The target was the BTB domain-containing protein from Panagrolaimus davidi.

Target sequence: MKSWKYTNNIFSQLEAAFKSQDPELFDIVFEIEGKKLYADKLILSINSSTFKSMLSDRWISKNNSIKIETYKFEDFKELLTFIYSGECNLTS

Starting minibinder sequence: SSLDKSIDNLVEVALELTEEPKSPKDYEELKSAARNFIKALQAMMKDPDSEEAEKNDDKAFDRLKKVLKKLGIKAPPFIYLVMKIAKSN

Backbone model:
Amino acid sequence: MKSWKYTNNIFSQLEAAFKSQDPELFDIVFEIEGKKLYADKLILSINSSTFKSMLSDRWISKNNSIKIETYKFEDFKELLTFIYSGECNLTS
Amino acid sequence: SSLDKSIDNLVEVALELTEEPKSPKDYEELKSAARNFIKALQAMMKDPDSEEAEKNDDKAFDRLKKVLKKLGIKAPPFIYLVMKIAKSN
């Protein structure tokens, strides 16, 4: 597994992993309108101070879903999909 | 520098999210591995056909994976973010 071509392939793999929603690949879960959405603490925390504050609690895990009551499921999924697409700016 | 600040932030956040306390030596080791890999990636982006750049990239990637495993940090999300930093700087 060598070269920067491999590293470009890992971009595709991370985004594809998110789209799969395989619970084994992630370390947190949200619950919106009774539906689950899995994600990585690191990916969300680096891209948003709000997520960083929310996810810094050591009690947050896949065993305890984080309820989101201010979004519709599709809107929250779109937000996370945008973050995982790599188009998110780290500045705000 | 902007690059060093981005690396520091990534490493700090990544280590803060782990469940076990980490030493200052762990911070420096991860920063060093991340910086080395970023520099190797940037050299590959400048000269994609260089065999030396490819060899350095492979070594830096292997070292970073080992450090991440030792520290209990999942490699795919961390590597993704390191590559973003490399492309942005």

All structures and outcomes described here came from computational prediction, and binding was never measured.

The first trial, V13S/F78L, gave what was likely a poorer binder than the parent sequence, at this stage the starting design. On helix 1, V13 had rested against target residues L42, I46 and K52, which the smaller, polar serine only grazed. On helix 4, L78 kept the contact that the phenylalanine had made with target L42. Both mutations reduced the nonpolar bulk around L42, but their effects could not be separated.

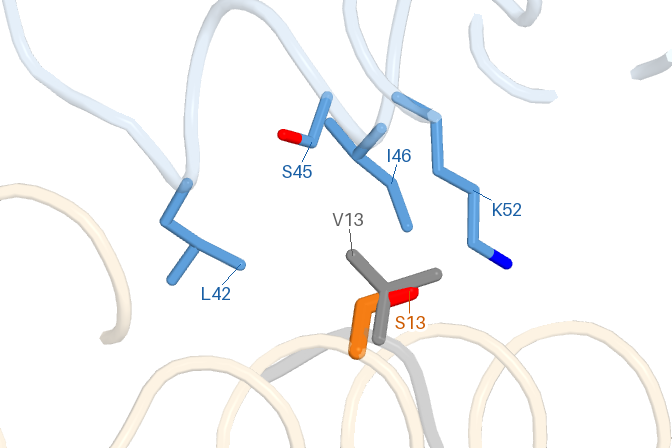
V13S beside target L42, S45, I46 and K52, with the old side chain in gray, the new one in orange and target residues in blue. Here and below, any dashes link polar atoms that lie close in one sampled model; the text goes by what most predictions agree on, which may be fewer bonds.

Predicted binding by the N9V/D58Y/Y80Q/L81V variant trailed that of the parent sequence. Positions 9 and 58 stayed at the margin of the interface. On helix 4, Q80 still met target F11 and L14 but lost the tyrosine's contact with I43 and its hydrogen bond to the G86 backbone. V81 reached only I46 of the target's L42, I43 and I46, and binder A14 also left L42. Thinner coverage of this hydrophobic patch was a plausible cause.

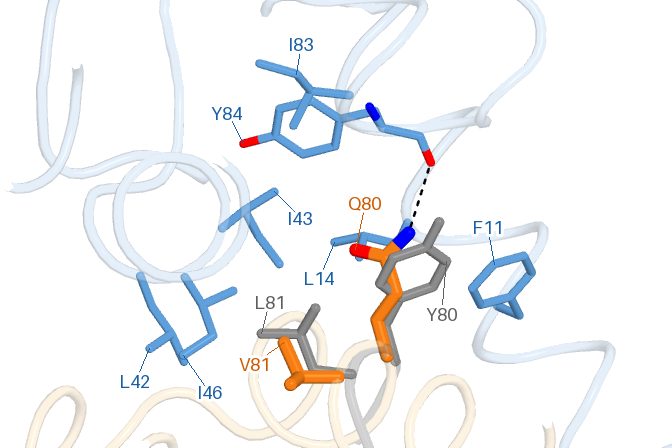
Y80Q and L81V with target F11, L14, L42, I43 and I46.

When F78H was compared with the parent sequence, its predicted binding was judged far worse. The phenylalanine had lain against target L42, whereas the variant could not be placed reliably on the target. Histidine retains a ring but is smaller and more polar, and was probably a poor partner for a leucine side chain.

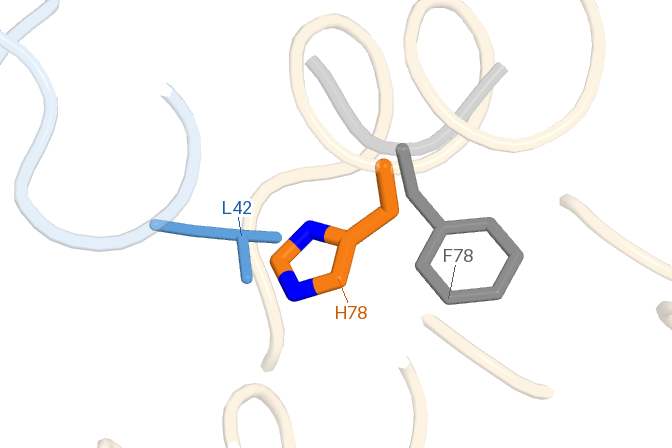
F78H next to target L42.

E19A/F37L/E54R/L81R was likely a far poorer binder than the parent sequence, and its binding mode was unresolved. Binder E19 and E54 had made only glancing contacts, and F37 no consistent one. L81, however, had sat against target L42, I43 and I46, where an arginine's charge would be costly to bury. This made L81R the leading suspect, although the other mutations could have contributed.

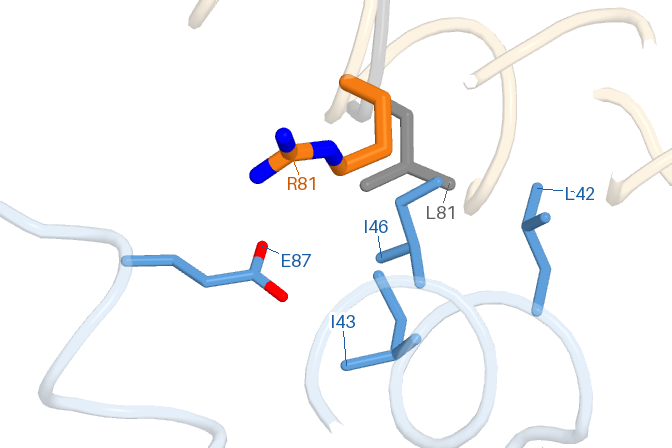
L81R among target L42, I43, I46 and E87.

Modelled binding by the K66S/K87R variant far surpassed that of the parent sequence. Position 66, on helix 3, had no lasting contact with the target as either residue, and R87, on helix 4, lay against target F11 as the lysine had. New contacts appeared elsewhere, with binder L41, F61 and I79 meeting target W4, S3 and Y6, respectively. The binder may have settled more closely against the target's N-terminal helix, though the contacts did not show which mutation was responsible. This variant became the parent sequence.

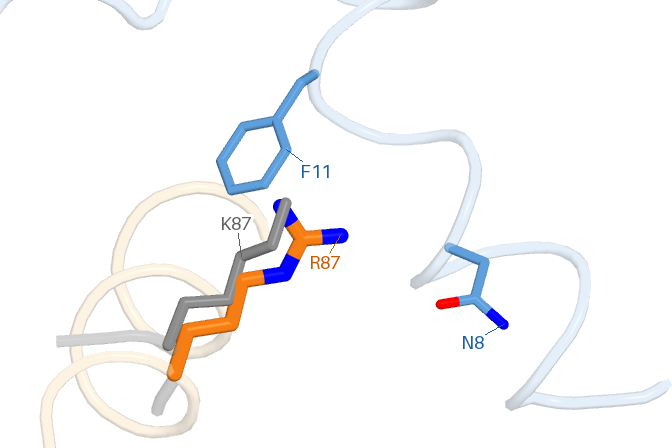
K87R with target N8 and F11.

L10F/D58E was judged far worse than the parent sequence in predicted binding, and yielded no dependable arrangement of the complex. On helix 1, L10 had contacted target L42, while D58 on helix 3 had lain against target K2 and hydrogen-bonded to the S3 backbone. The bulkier ring may have crowded L42, or the longer glutamate may have misplaced the carboxylate despite preserving its charge.

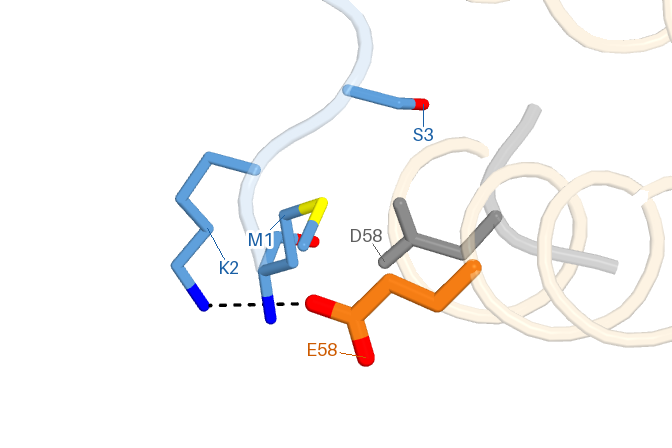
D58E near target M1, K2 and S3.

K74L/L81N was likely on par with the parent sequence, which was retained. The loop residue K74 gave up a salt bridge to target D40 and a hydrogen bond to the L25 backbone, with the leucine resting against D27 instead. N81 only brushed target L42, I43 and I46, and binder D58 left K2. These losses may have been offset by a new hydrogen bond from binder D57 to the target's W4 backbone and by contacts of binder I79 with T7 and I10.

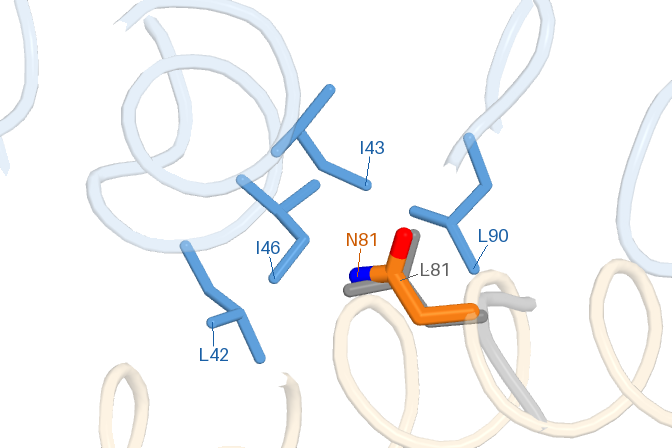
L81N alongside target L42, I43, I46 and L90.

Computed binding by the Y80L variant fell far behind that of the parent sequence. The tyrosine had spanned target F11, L14 and I43, whereas the leucine exchanged I43 for I10 and the binder shifted position. Binder F37 and L41 lost target T7 and W4, respectively, and D57 lost its hydrogen bond to S3. The branched side chain apparently fitted the ring's site poorly, with consequences well beyond it.

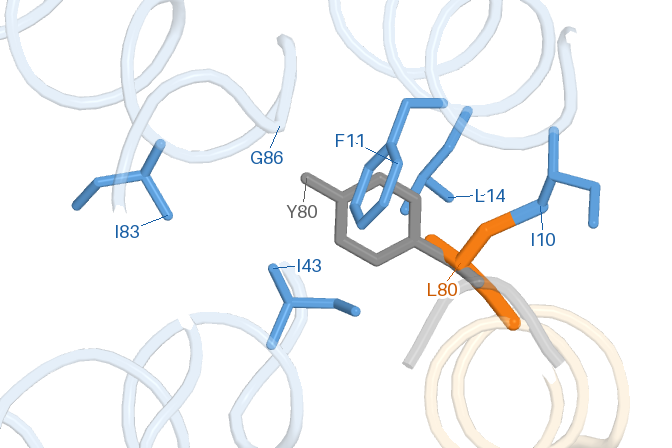
Y80L with target I10, F11, L14 and I43.

Y80A was then compared with the same parent sequence, and its predicted binding was judged worse. Alanine also touched target I10, F11 and L14 without reaching I43. Binder F37 moved from target T7 to S3, D58 lost its hydrogen bond to the S3 backbone, and M83 left F11. A methyl group probably left the site underfilled, yet the penalty was milder than with leucine, suggesting that shape mattered as well as volume.

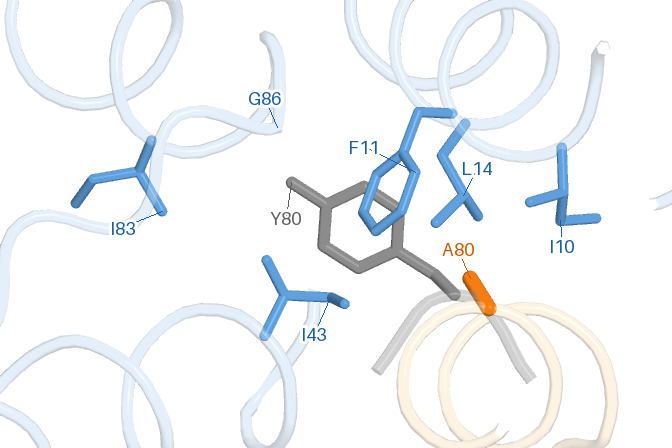
Y80A with target I10, F11, L14 and I43.

F78L on its own gave what was likely a far poorer binder than the parent sequence. Leucine still touched target L42, but binder F37 and L41 lost target T7, and binder M45 lost W4. The local contact did not explain so large a drop. Together with the histidine result, it suggested that a large, nonpolar ring here helped to hold the binder in position.

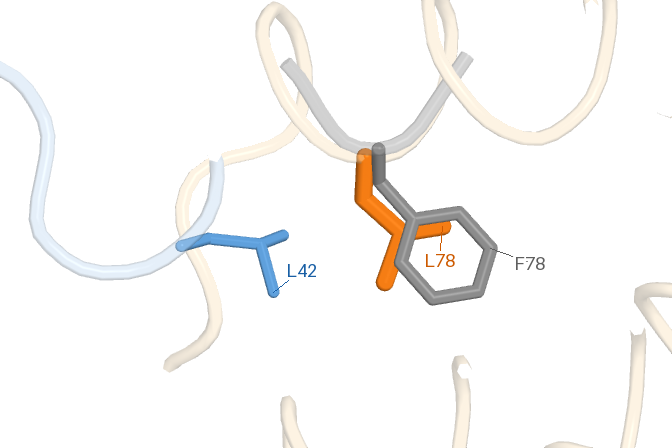
F78L beside target L42.

Binding by the F61K/K84R variant was predicted to trail that of the parent sequence. On helix 3, the ring of F61 had covered target S3 and Y6, while the lysine made only a hydrogen bond to Y6. On helix 4, R84 kept the contact with target F11 and the hydrogen bond to the C88 backbone, adding a contact with G86 and a hydrogen bond to N47. Binder M83 gained target Y6, but F37 and L41 lost their hold on the N-terminal helix. The added polar interactions seemed insufficient to replace the lost packing.

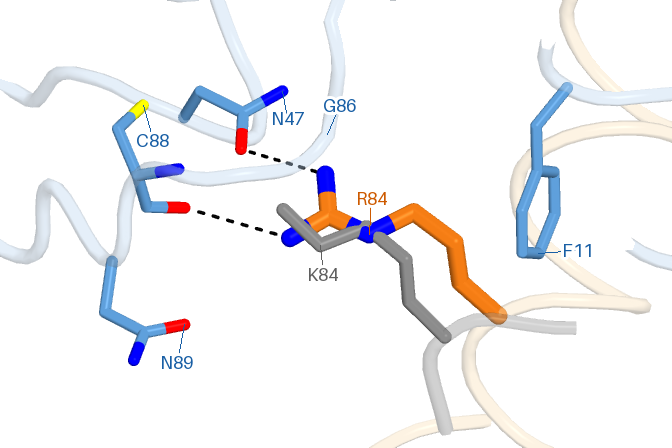
K84R with target F11, N47, G86 and C88.

Set against the parent sequence, M83V was judged better in predicted binding. On helix 4, valine preserved the methionine's contacts with target I10 and F11 and added T7. Binder R87 exchanged its contact with F11 for a hydrogen bond to the T7 backbone, and F61 gained target K2, although L41 lost W4. A compact, less flexible hydrophobic residue may have allowed the two helices to fit more snugly. The mutation was carried forward.

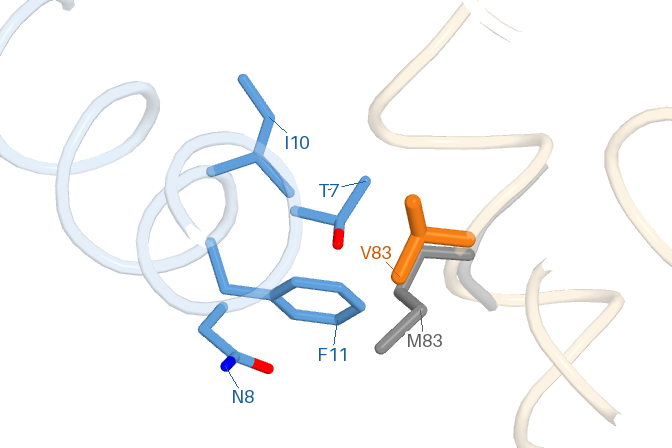
M83V with target T7, N8, I10 and F11.

F61L/D62N/Y80F/R87M was likely a far poorer binder than the new parent sequence. L61 kept target Y6 but lost K2 and S3, and the neutral N62 could not maintain the aspartate's salt bridge to K2. F80 preserved the contacts with target F11, L14 and I43, while M87 rested on F11 in place of hydrogen-bonding to the T7 backbone. Binder E54 also left target M1, and F37 left T7. The losses clustered at the target's N-terminal end, implicating that region without singling out a mutation.

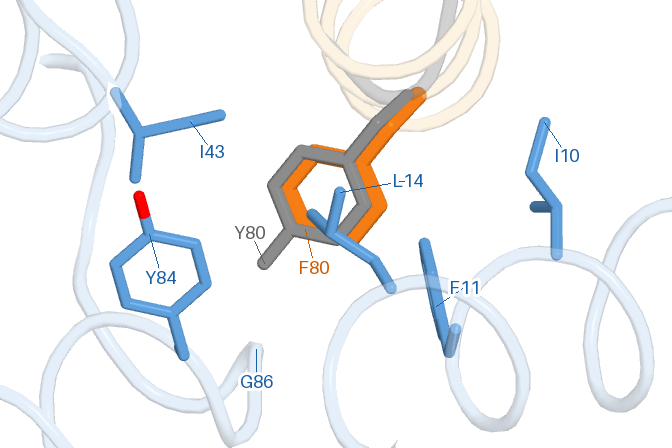
Y80F with target I10, F11, L14 and I43.

Expected binding by the E54Y/L81W variant fell short of that of the parent sequence. On helix 3, Y54 touched target M1 and W4 but lacked the glutamate's hydrogen bond to the M1 backbone. W81 met target I46 and N47 while giving up L42, I43 and L90, suggesting that the indole was too large for the leucine's site. Binder K84 also lost target L90 and its hydrogen bond to the C88 backbone, and F61 left K2.

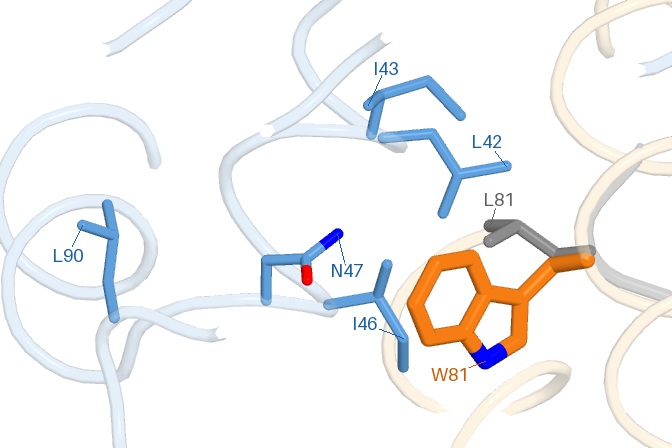
L81W with target L42, I43, I46, N47 and L90.

The predicted binding of L17M/P77W was judged far worse than that of the parent sequence. On helix 1, M17 kept target K41 but lost L42. On helix 4, W77 retained the proline's contacts with target D40 and I43, added L14, F26 and Y84, and hydrogen-bonded to D40 and the L25 backbone. Meanwhile, binder K74 lost its salt bridge to D40, and F61 left target K2. The broader contact at position 77 thus brought no net benefit, perhaps because the tryptophan crowded its neighbours or the proline had helped to shape the start of the helix.

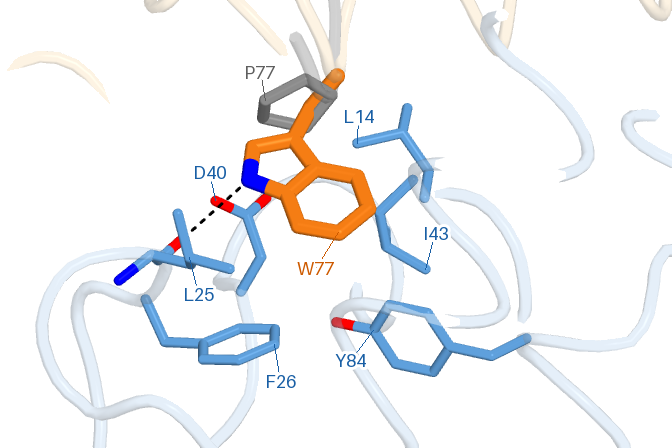
P77W with target L14, L25, F26, D40, I43 and Y84.

S6Q/V13T/P76L/Y80A was likely a better binder than the parent sequence and replaced it. Q6 made no persistent contact. T13, which shares valine's branched shape, lay against target L42, I46 and K52 and added a hydrogen bond to K52. On helix 4, L76 engaged target I10, Q13 and L14, where the proline had made only faint contacts, while A80 touched just I10 and F11. Binder I79 gained target I10, and K74 exchanged its polar bonds to L25 and D40 for packing against L25 and F26. Since Y80A alone had been unfavorable in an earlier parent sequence, L76 may have compensated by covering L14, but no variant isolated that effect.

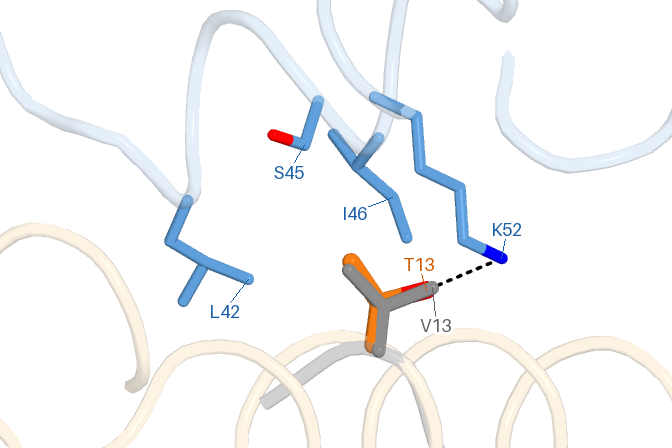
V13T with target L42, S45, I46 and K52.

Predicted binding by the K84I variant resembled that of the parent sequence, and the mutation was not adopted. Isoleucine kept the lysine's contact with target F11 and added E87, L90 and T91. Binder R87 gained a salt bridge to target E87 but lost its hydrogen bond to the T7 backbone, so gains and losses may have roughly cancelled.

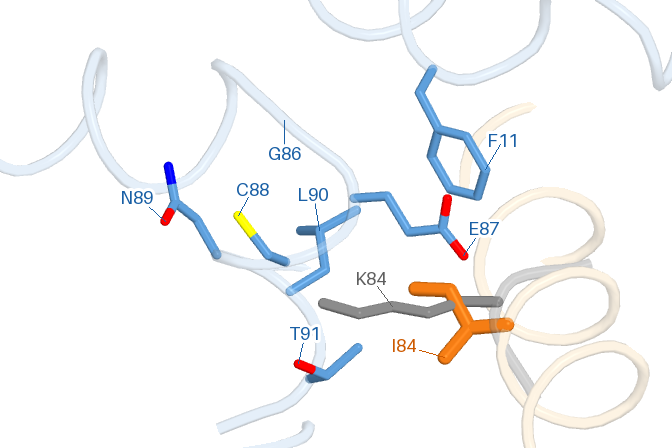
K84I with target F11, E87, L90 and T91.

The best design overall was therefore S6Q/V13T/K66S/P76L/Y80A/M83V/K87R, which had a confidently modelled interface and was predicted to bind far better than the starting design.

Final sequence: SSLDKQIDNLVETALELTEEPKSPKDYEELKSAARNFIKALQAMMKDPDSEEAEKNDDKAFDRLKSVLKKLGIKALPFIALVVKIARSN

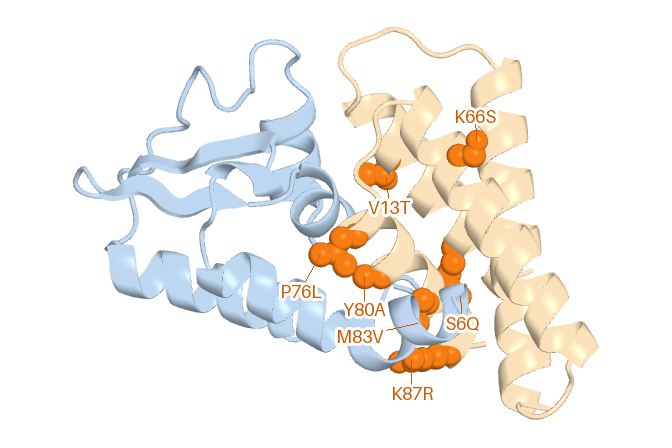
The final complex, with the target in pale blue, the binder in pale orange and side chains that differ from the starting design as orange spheres.

Taken together, the predictions favored a binder that covered two hydrophobic regions of the target and held its N-terminus. Around target L42, I43 and I46, they favored phenylalanine at binder position 78, leucines at 10, 17 and 81, proline at 77 and a small branched residue at 13, where threonine could also bond to K52. Along target T7, I10, F11 and L14, they favored compact nonpolar side chains: V83, I79, and L76 paired with A80. At the target's N-terminus, the preferred arrangement combined the ring of binder F61 with the acidic E54, D57, D58 and D62, which supplied hydrogen bonds and a salt bridge to M1, K2 and S3. Binder R87, introduced together with S66, bonded to the target's T7 backbone, while position 84 accepted lysine or isoleucine and the salt bridge from K74 appeared dispensable.

The predictions most clearly disfavored replacing F78 with histidine or leucine, and shrinking Y80 without accompanying changes. Variants that removed the ring at 61, placed tryptophan at 77, or put valine, arginine or tryptophan at 81 also fared poorly, though always with other mutations present, and asparagine at 81 was tolerated alongside K74L. Side chains that fitted their sites while preserving contact with the target's N-terminal helix were generally favored over those that merely touched more residues.